Redesigning a minibinder for an ADF-H domain protein

The target is an ADF-H domain-containing protein from Cafeteria roenbergensis.

Target sequence: MAATGMTCTANEEISAAWDALKKSTTKLAAIRFGIETTKVGMKTTAEFKLIDTMERDDSKTNEENWNAMLETLKEDEGCFIVFDMRFEHSGRQMYRPLLVSWCPDSLKVTDRMMIGSNKDQVKRDLTGIQKSLHAAEKDELTYEAAKTATV

Starting binder sequence: QSEAELAEDLRDFKEQMLREIRTPENIRQYRLFYRLMKEDYRERGAKRSPRQREILREVIREMRRELERAQ

In silico complex, binder last:
Amino acid sequence: MAATGMTCTANEEISAAWDALKKSTTKLAAIRFGIETTKVGMKTTAEFKLIDTMERDDSKTNEENWNAMLETLKEDEGCFIVFDMRFEHSGRQMYRPLLVSWCPDSLKVTDRMMIGSNKDQVKRDLTGIQKSLHAAEKDELTYEAAKTATV
Amino acid sequence: QSEAELAEDLRDFKEQMLREIRTPENIRQYRLFYRLMKEDYRERGAKRSPRQREILREVIREMRRELERAQ
């Protein structure tokens, strides 16, 4: 079942989405992916899989797009999200992707362990990501917390 | 998640990881899982039934013994 030796960017859909989000001209506000487990006989295997992407609504602020992303989080599904943070910090406009690991308390213990054990590897696999935020409840994912984690 | 499902899921996960605990990488992954299980028990244990907590403690204790054997 372990994700040992598995990279999230070995999945072509995740890799392509990350490449698209990284561009300064990206239309993506977020990408979302998770770990899918499959049991074959007595063996469980795990692989990364893209769940979806969210396009940026340019009529809304970055905070409003962040809050829209939060509304998509489910209490019975863990995931990783890369969000395109765009905000003013110390008089400068910042553009920086933030990795979010969503690991709600209602997940099975083994699913929570899969998220927790892979979050550091995911951060390493997404070349260029420097900041991350891990949460089990939505009130840990305020936009202010996201900005703080991004700086 | 029922108590029986919790016990089965944890045993299956542990056994699958133990089948490969002969390499430094697999030992590191097992140690990481052990640490995360202890953290989850400490931080989320109040949300578990007394029986679920007992199941988790037993698995954590067994994982510690397995790590000691692997050294």

Every structure and outcome described here is a computed prediction, and none comes from a binding experiment.

What does Met37Arg do in the binder's second helix? Predicted binding is weaker, so the starting design remains the running best. Met37 rests against the target's Val109 and Met113, a nonpolar patch that probably suits a charged arginine poorly. The mutant cannot be placed reliably on the target, so its own contacts are unknown.

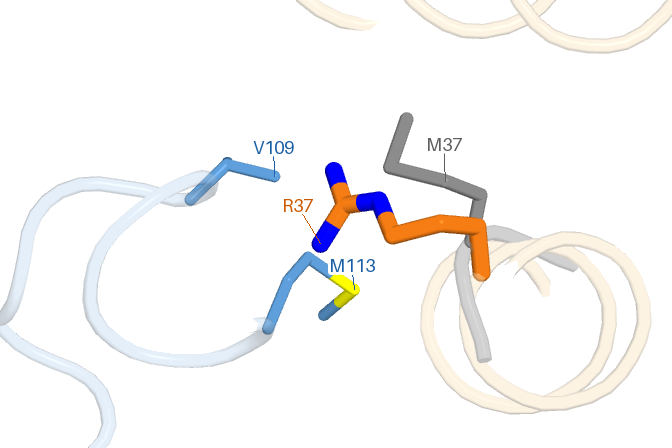
Met37Arg overlaid on the earlier pose, with the old side chain gray, the new one orange and target Val109 and Met113 blue. Dashes in these pictures mark polar contacts in a single prediction; a bond that most other predictions lack is treated as absent in the text.

How does Gln1Arg/Phe13Tyr/Phe33Ala/Leu56Glu fare, with changes at the N-terminus and in all three helices? It ranks lower and is dropped. The original residues touch the target's Lys108, Thr110, Met113 and Val109, respectively, while the mutant's position is uncertain. Placing arginine near lysine or stripping away nonpolar surface could each hurt, but no single substitution can be blamed.

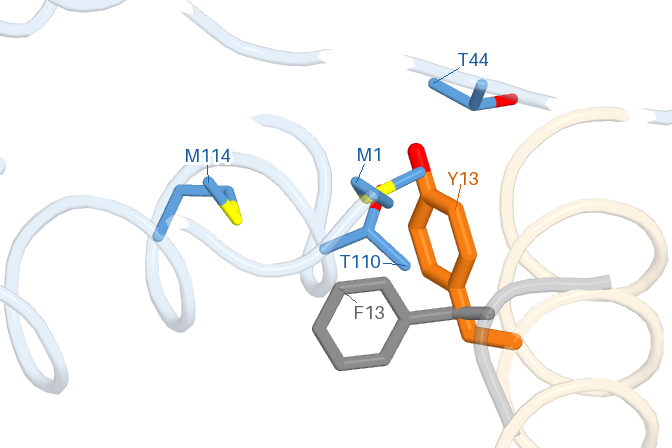
Phe13Tyr overlaid on the earlier pose, with target Met1, Thr44, Thr110 and Met114.

What about Leu36Tyr/Asp40Gln, a turn apart on the second helix? The pair is predicted to boost binding and becomes the running best. Leu36 lay against the target's Met113, Gly116 and Ser117. Tyrosine instead covers target Arg112, Met113 and Gly116 and hydrogen-bonds to the Arg112 backbone, while binder position 40 trades its salt bridge with that arginine for a hydrogen bond. A ring with a polar tip plausibly suits the helix surface left open by a glycine, though neither substitution is tested alone.

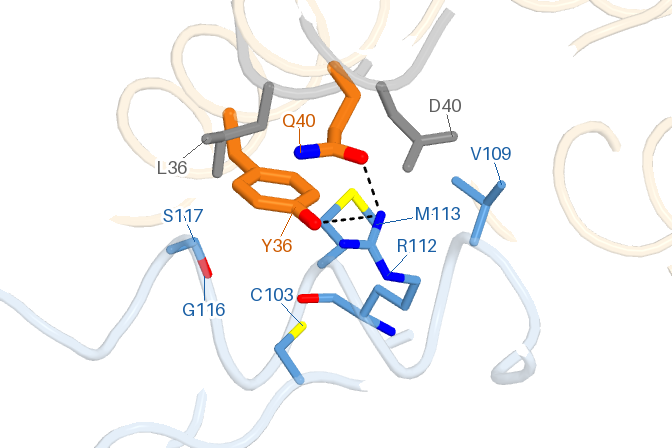
Leu36Tyr/Asp40Gln beside target Arg112, Met113, Gly116 and Ser117.

What happens with Arg28Met, earlier in the same helix? This mutant is a much poorer predicted binder, and arginine stays. Arg28 has no consistent contact with the target, and the mutant yields no trustworthy complex, so contacts do not explain the loss.

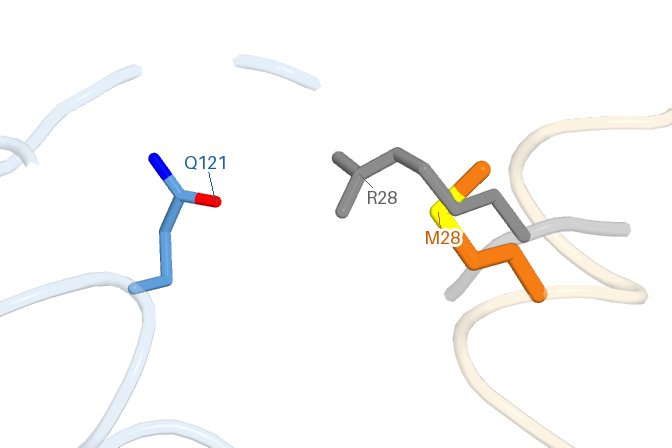
Arg28Met with target Gln121.

Where does Phe13Tyr/Asn26Asp/Arg28Tyr/Leu32Arg land? It ranks far lower and is discarded. In the first helix, Phe13 sits against the target's Met1 and Met113; in the second, Asn26 and Leu32 only graze target Ala3 and Ser117. The mutant's placement is unresolved. A hydroxyl between two methionines may be unwelcome, and the binder again loses Arg28, but these effects cannot be separated.

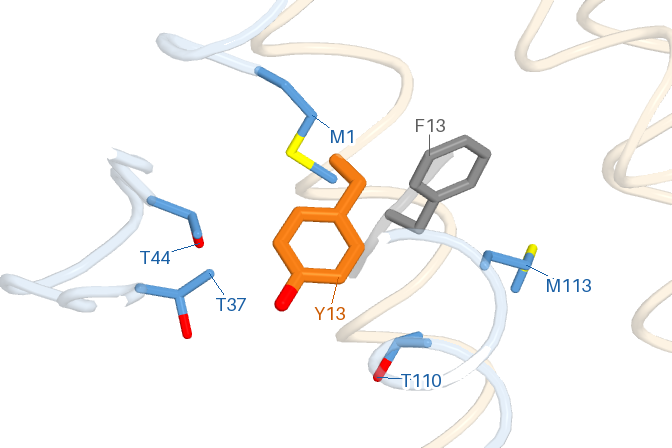
Phe13Tyr among target Met1, Thr44, Thr110 and Met113.

What comes of Gln16Asn, which shortens a first-helix side chain by one carbon? It is predicted to diminish binding and is not kept. Gln16 lies against the target's Met1 and hydrogen-bonds to its backbone, whereas asparagine merely brushes target Met42, Lys43 and Thr44. The binder's Tyr30 also loses its hydrogen bond to the Met1 backbone. In this setting, the shorter amide seems less able to hold the target's N-terminus.

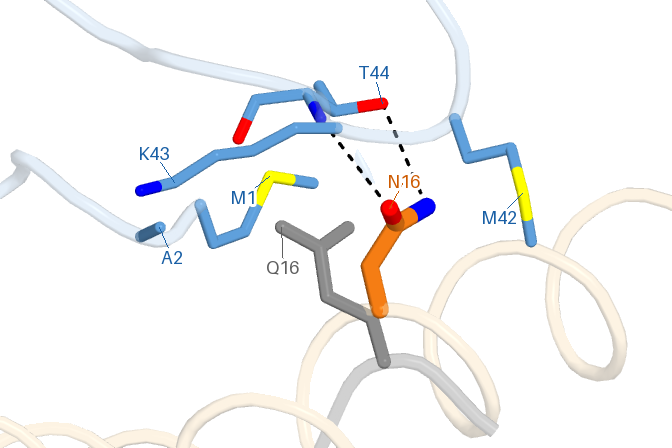
Gln16Asn with target Met1, Met42, Lys43 and Thr44.

How does the second helix take Phe33Tyr? Predicted binding is stronger, making this the running best. Both rings contact the same target residues: Met1, Met113, Met114 and Ser117. Tyrosine preserves the aromatic packing, and its hydroxyl may suit the partly polar surroundings, but no new contact accounts for the gain.

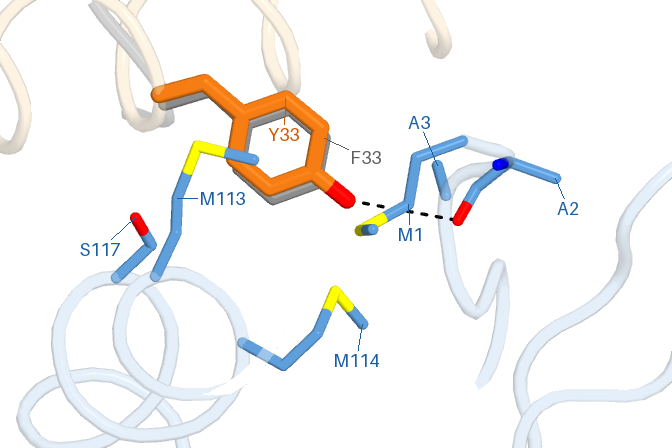
Phe33Tyr against target Met1, Met113, Met114 and Ser117.

With Tyr33 in the binder, what does Gln16Asn do? It is predicted to be strongly deleterious, so glutamine remains. Both amides hydrogen-bond to the target's Thr44, but only glutamine also lies against target Met1 here. That lost packing may matter, and a salt bridge gained between binder Asp9 and target Lys108 evidently does not compensate.

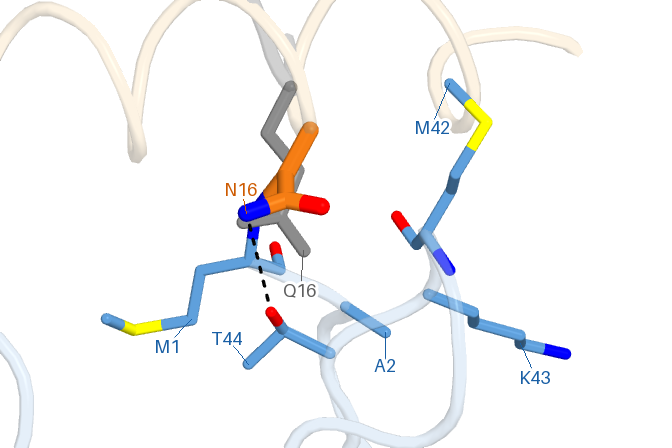
Gln16Asn near target Met1, Ala2, Lys43 and Thr44.

What is the effect of Gln1Glu at the binder's N-terminus? The mutant ranks higher and takes over as the running best. Like glutamine, glutamate leans on the target's Lys108 and hydrogen-bonds to the backbone of its Val109, so the benefit may come from negative charge near the lysine. Other contacts change too. Binder Asp9 gives up hydrogen bonds to target Thr110 and forms a salt bridge with Lys108, while binder Gln16 gains contact with target Lys43 and the Thr44 backbone.

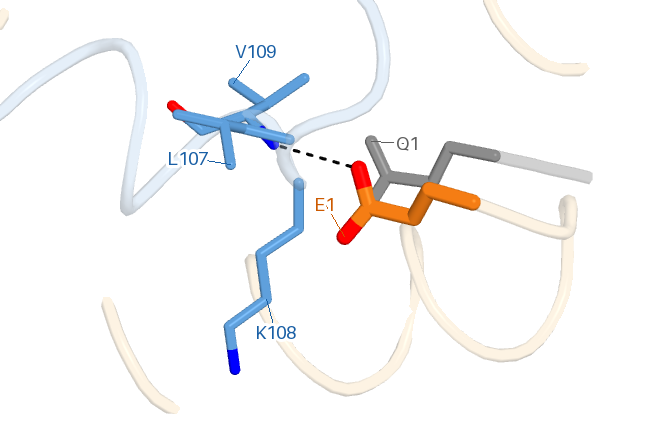
Gln1Glu beside target Leu107, Lys108 and Val109.

What follows from Gln16Ala/Tyr33Gln, across the first two helices? Predicted binding is far weaker, and neither substitution is retained. Alanine gives up all of Gln16's contacts with the target's Met1, Lys43 and Thr44, backbone hydrogen bonds included. Glutamine at binder position 33 still reaches target Met113, but loses Met114, Ser117 and the hydrogen bond that tyrosine now makes to the Met1 backbone. Both losses probably contribute, in unknown shares.

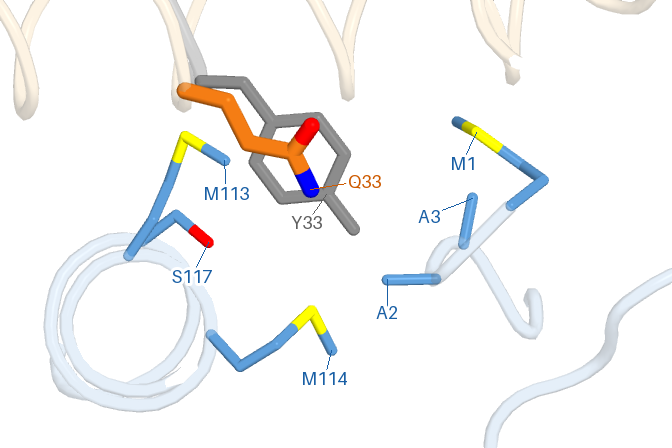
Tyr33Gln with target Met1, Met113, Met114 and Ser117.

And Arg19Met, further along the first helix? It ranks far lower, leaving the running best unchanged. Arg19 lies along the target's Met42 and hydrogen-bonds to its backbone. A methionine side chain cannot donate that bond and finds no lasting contact. Binder Gln16 also loses its hold on target Lys43 and the Thr44 backbone, suggesting that the arginine helps secure this whole stretch.

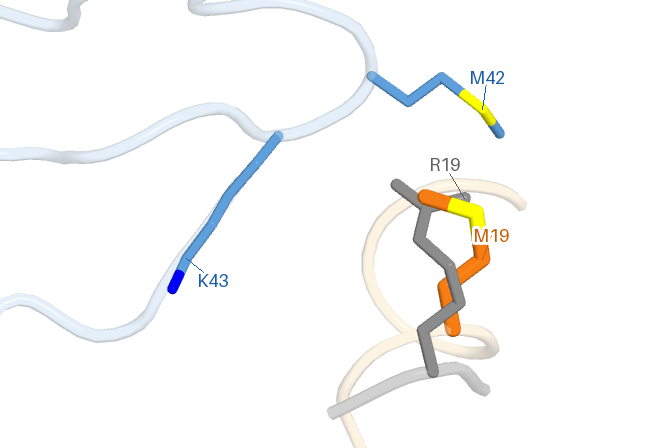
Arg19Met next to target Met42 and Lys43.

How does Leu10Phe/Phe13Tyr/Gln29Thr/Met37Ile compare? It is a much poorer predicted binder and is set aside. In the first helix, Leu10 skims the target's Thr110 and Phe13 meets its Met1 and Met113. In the second, Gln29 touches target Ala2 and hydrogen-bonds to Asn118, while Met37 covers target Val109 and Met113. Threonine and isoleucine branch close to the backbone and reach less far than the residues they replace, which could matter, but without a dependable model of the complex the cause stays open.

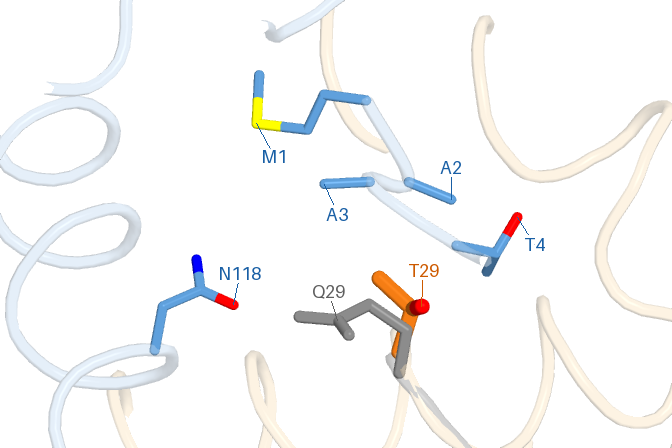
Gln29Thr overlaid on the earlier pose, with target Ala2, Ala3 and Asn118.

What does Leu56Asp do in the third helix? It is predicted to diminish binding sharply and is rejected. Leucine only grazes the target's Val109, whereas aspartate forms a salt bridge with target Arg112. However, the binder shifts: its Glu1 loses target Lys108 and Val109, and its Leu6 leaves Val109, although its Asp9 gains contacts there. The new ion pair apparently cannot repay the cost of bringing charge beside a nonpolar patch.

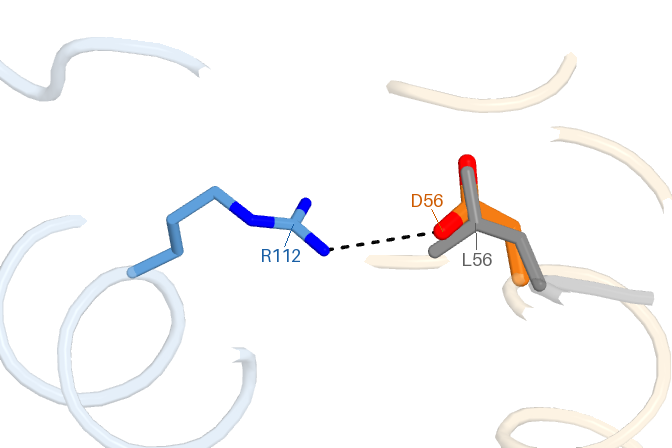
Leu56Asp and target Arg112, with the old binder overlaid on the new pose.

What about Leu56Met at the same site? This substitution is predicted to be neutral, so leucine stays. Methionine makes the same glancing contact with the target's Val109. Together with the aspartate result, this suggests that nonpolar character matters more here than exact shape.

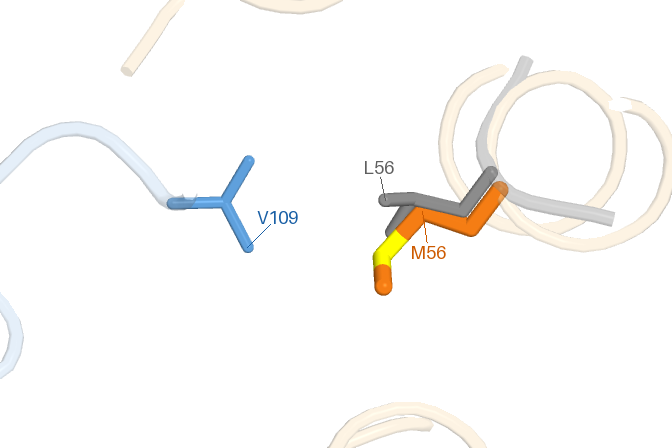
Leu56Met beside target Val109.

How does Gln16Asn/Met37Leu/Gln40Asp/Ser49Thr turn out? It is a better predicted binder, and all four substitutions enter the running best. Asn16 now touches the target's Met1 and hydrogen-bonds to its Thr44 backbone. Leu37 keeps target Met113 but lets go of Val109, Asp40 restores the salt bridge with target Arg112, and Thr49, in a binder loop, has no regular partner, just as serine had none. The binder's Leu32 backbone also gains a hydrogen bond to target Ser117. The salt bridge is a plausible contributor, but nothing isolates it. Asparagine, unfavorable twice on its own, may be tolerated because this time it keeps hold of Met1.

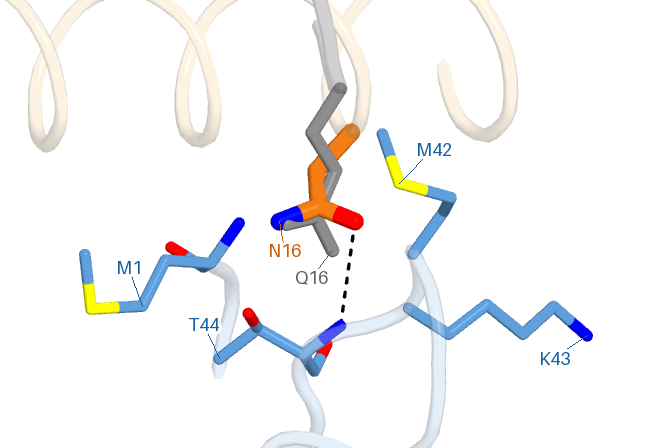
Gln16Asn among target Met1, Met42, Lys43 and Thr44.

What happens when Glu1Gln restores the binder's original N-terminus? Predicted binding is about the same, and glutamate is retained. Either residue contacts the target's Lys108 and the Val109 backbone. With glutamine, binder Leu6 regains target Val109 and binder Asp9 hydrogen-bonds to target Thr110, perhaps offsetting the lost charge. Glutamate's earlier advantage seems to depend on context.

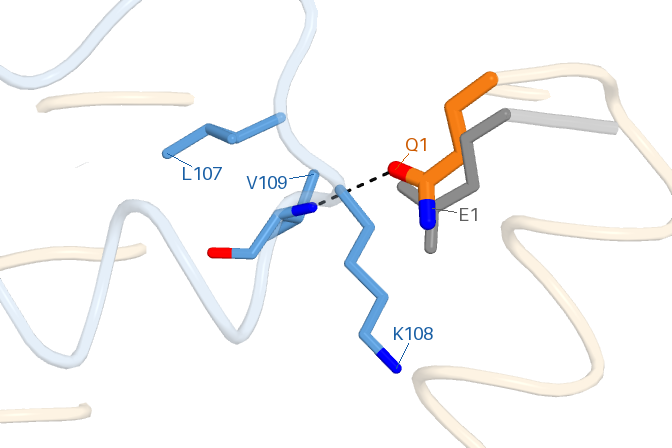
Glu1Gln with target Leu107, Lys108 and Val109.

The best design overall carries Gln1Glu/Gln16Asn/Phe33Tyr/Leu36Tyr/Met37Leu/Ser49Thr, with position 40 back at its original aspartate. It ranks far higher than the start, and its interface is predicted with confidence.

Final binder sequence: ESEAELAEDLRDFKENMLREIRTPENIRQYRLYYRYLKEDYRERGAKRTPRQREILREVIREMRRELERAQ

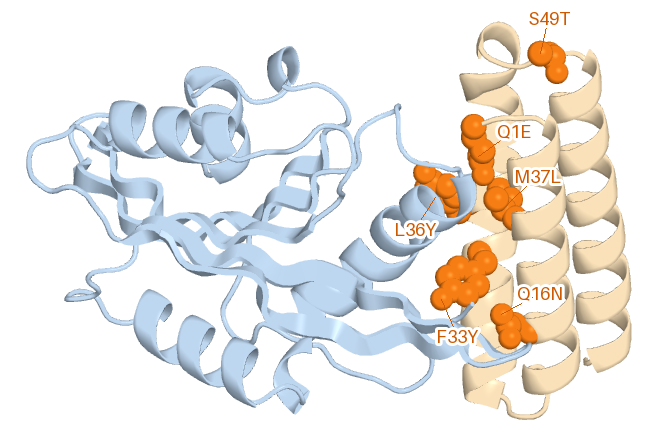
The whole final complex, with the target pale blue, the binder pale orange and side chains that differ from the start as orange spheres.

For this target, the predictions favor a nonpolar and aromatic cluster around its Met113, built from binder Phe13, Tyr33, Tyr36 and leucine or methionine at 37. Tyr33 has the most direct support, since it helps as a lone substitution. Around that center, they favor complementary charges: binder Asp9 with target Lys108, Asp12 with target Lys39, Asp40 with target Arg112, and Arg44 and Lys47 with target Asp105. Hydrogen bonds complete the rim, from binder Arg19 to the target's Met42 backbone, Gln29 to its Asn118, and glutamate or glutamine at position 1 to its Val109 backbone. Binder position 16 appears to need an amide that reaches target Met1, with asparagine succeeding only alongside other changes.

The predictions argue against arginine at binder position 37, aspartate at 56, methionine in place of Arg19 or Arg28, and trimming positions 16 and 33 together. Phe13Tyr appears only in lower-ranking combinations, so it is suspect but untested alone. A new salt bridge is best judged by what happens to the rest of the modelled interface.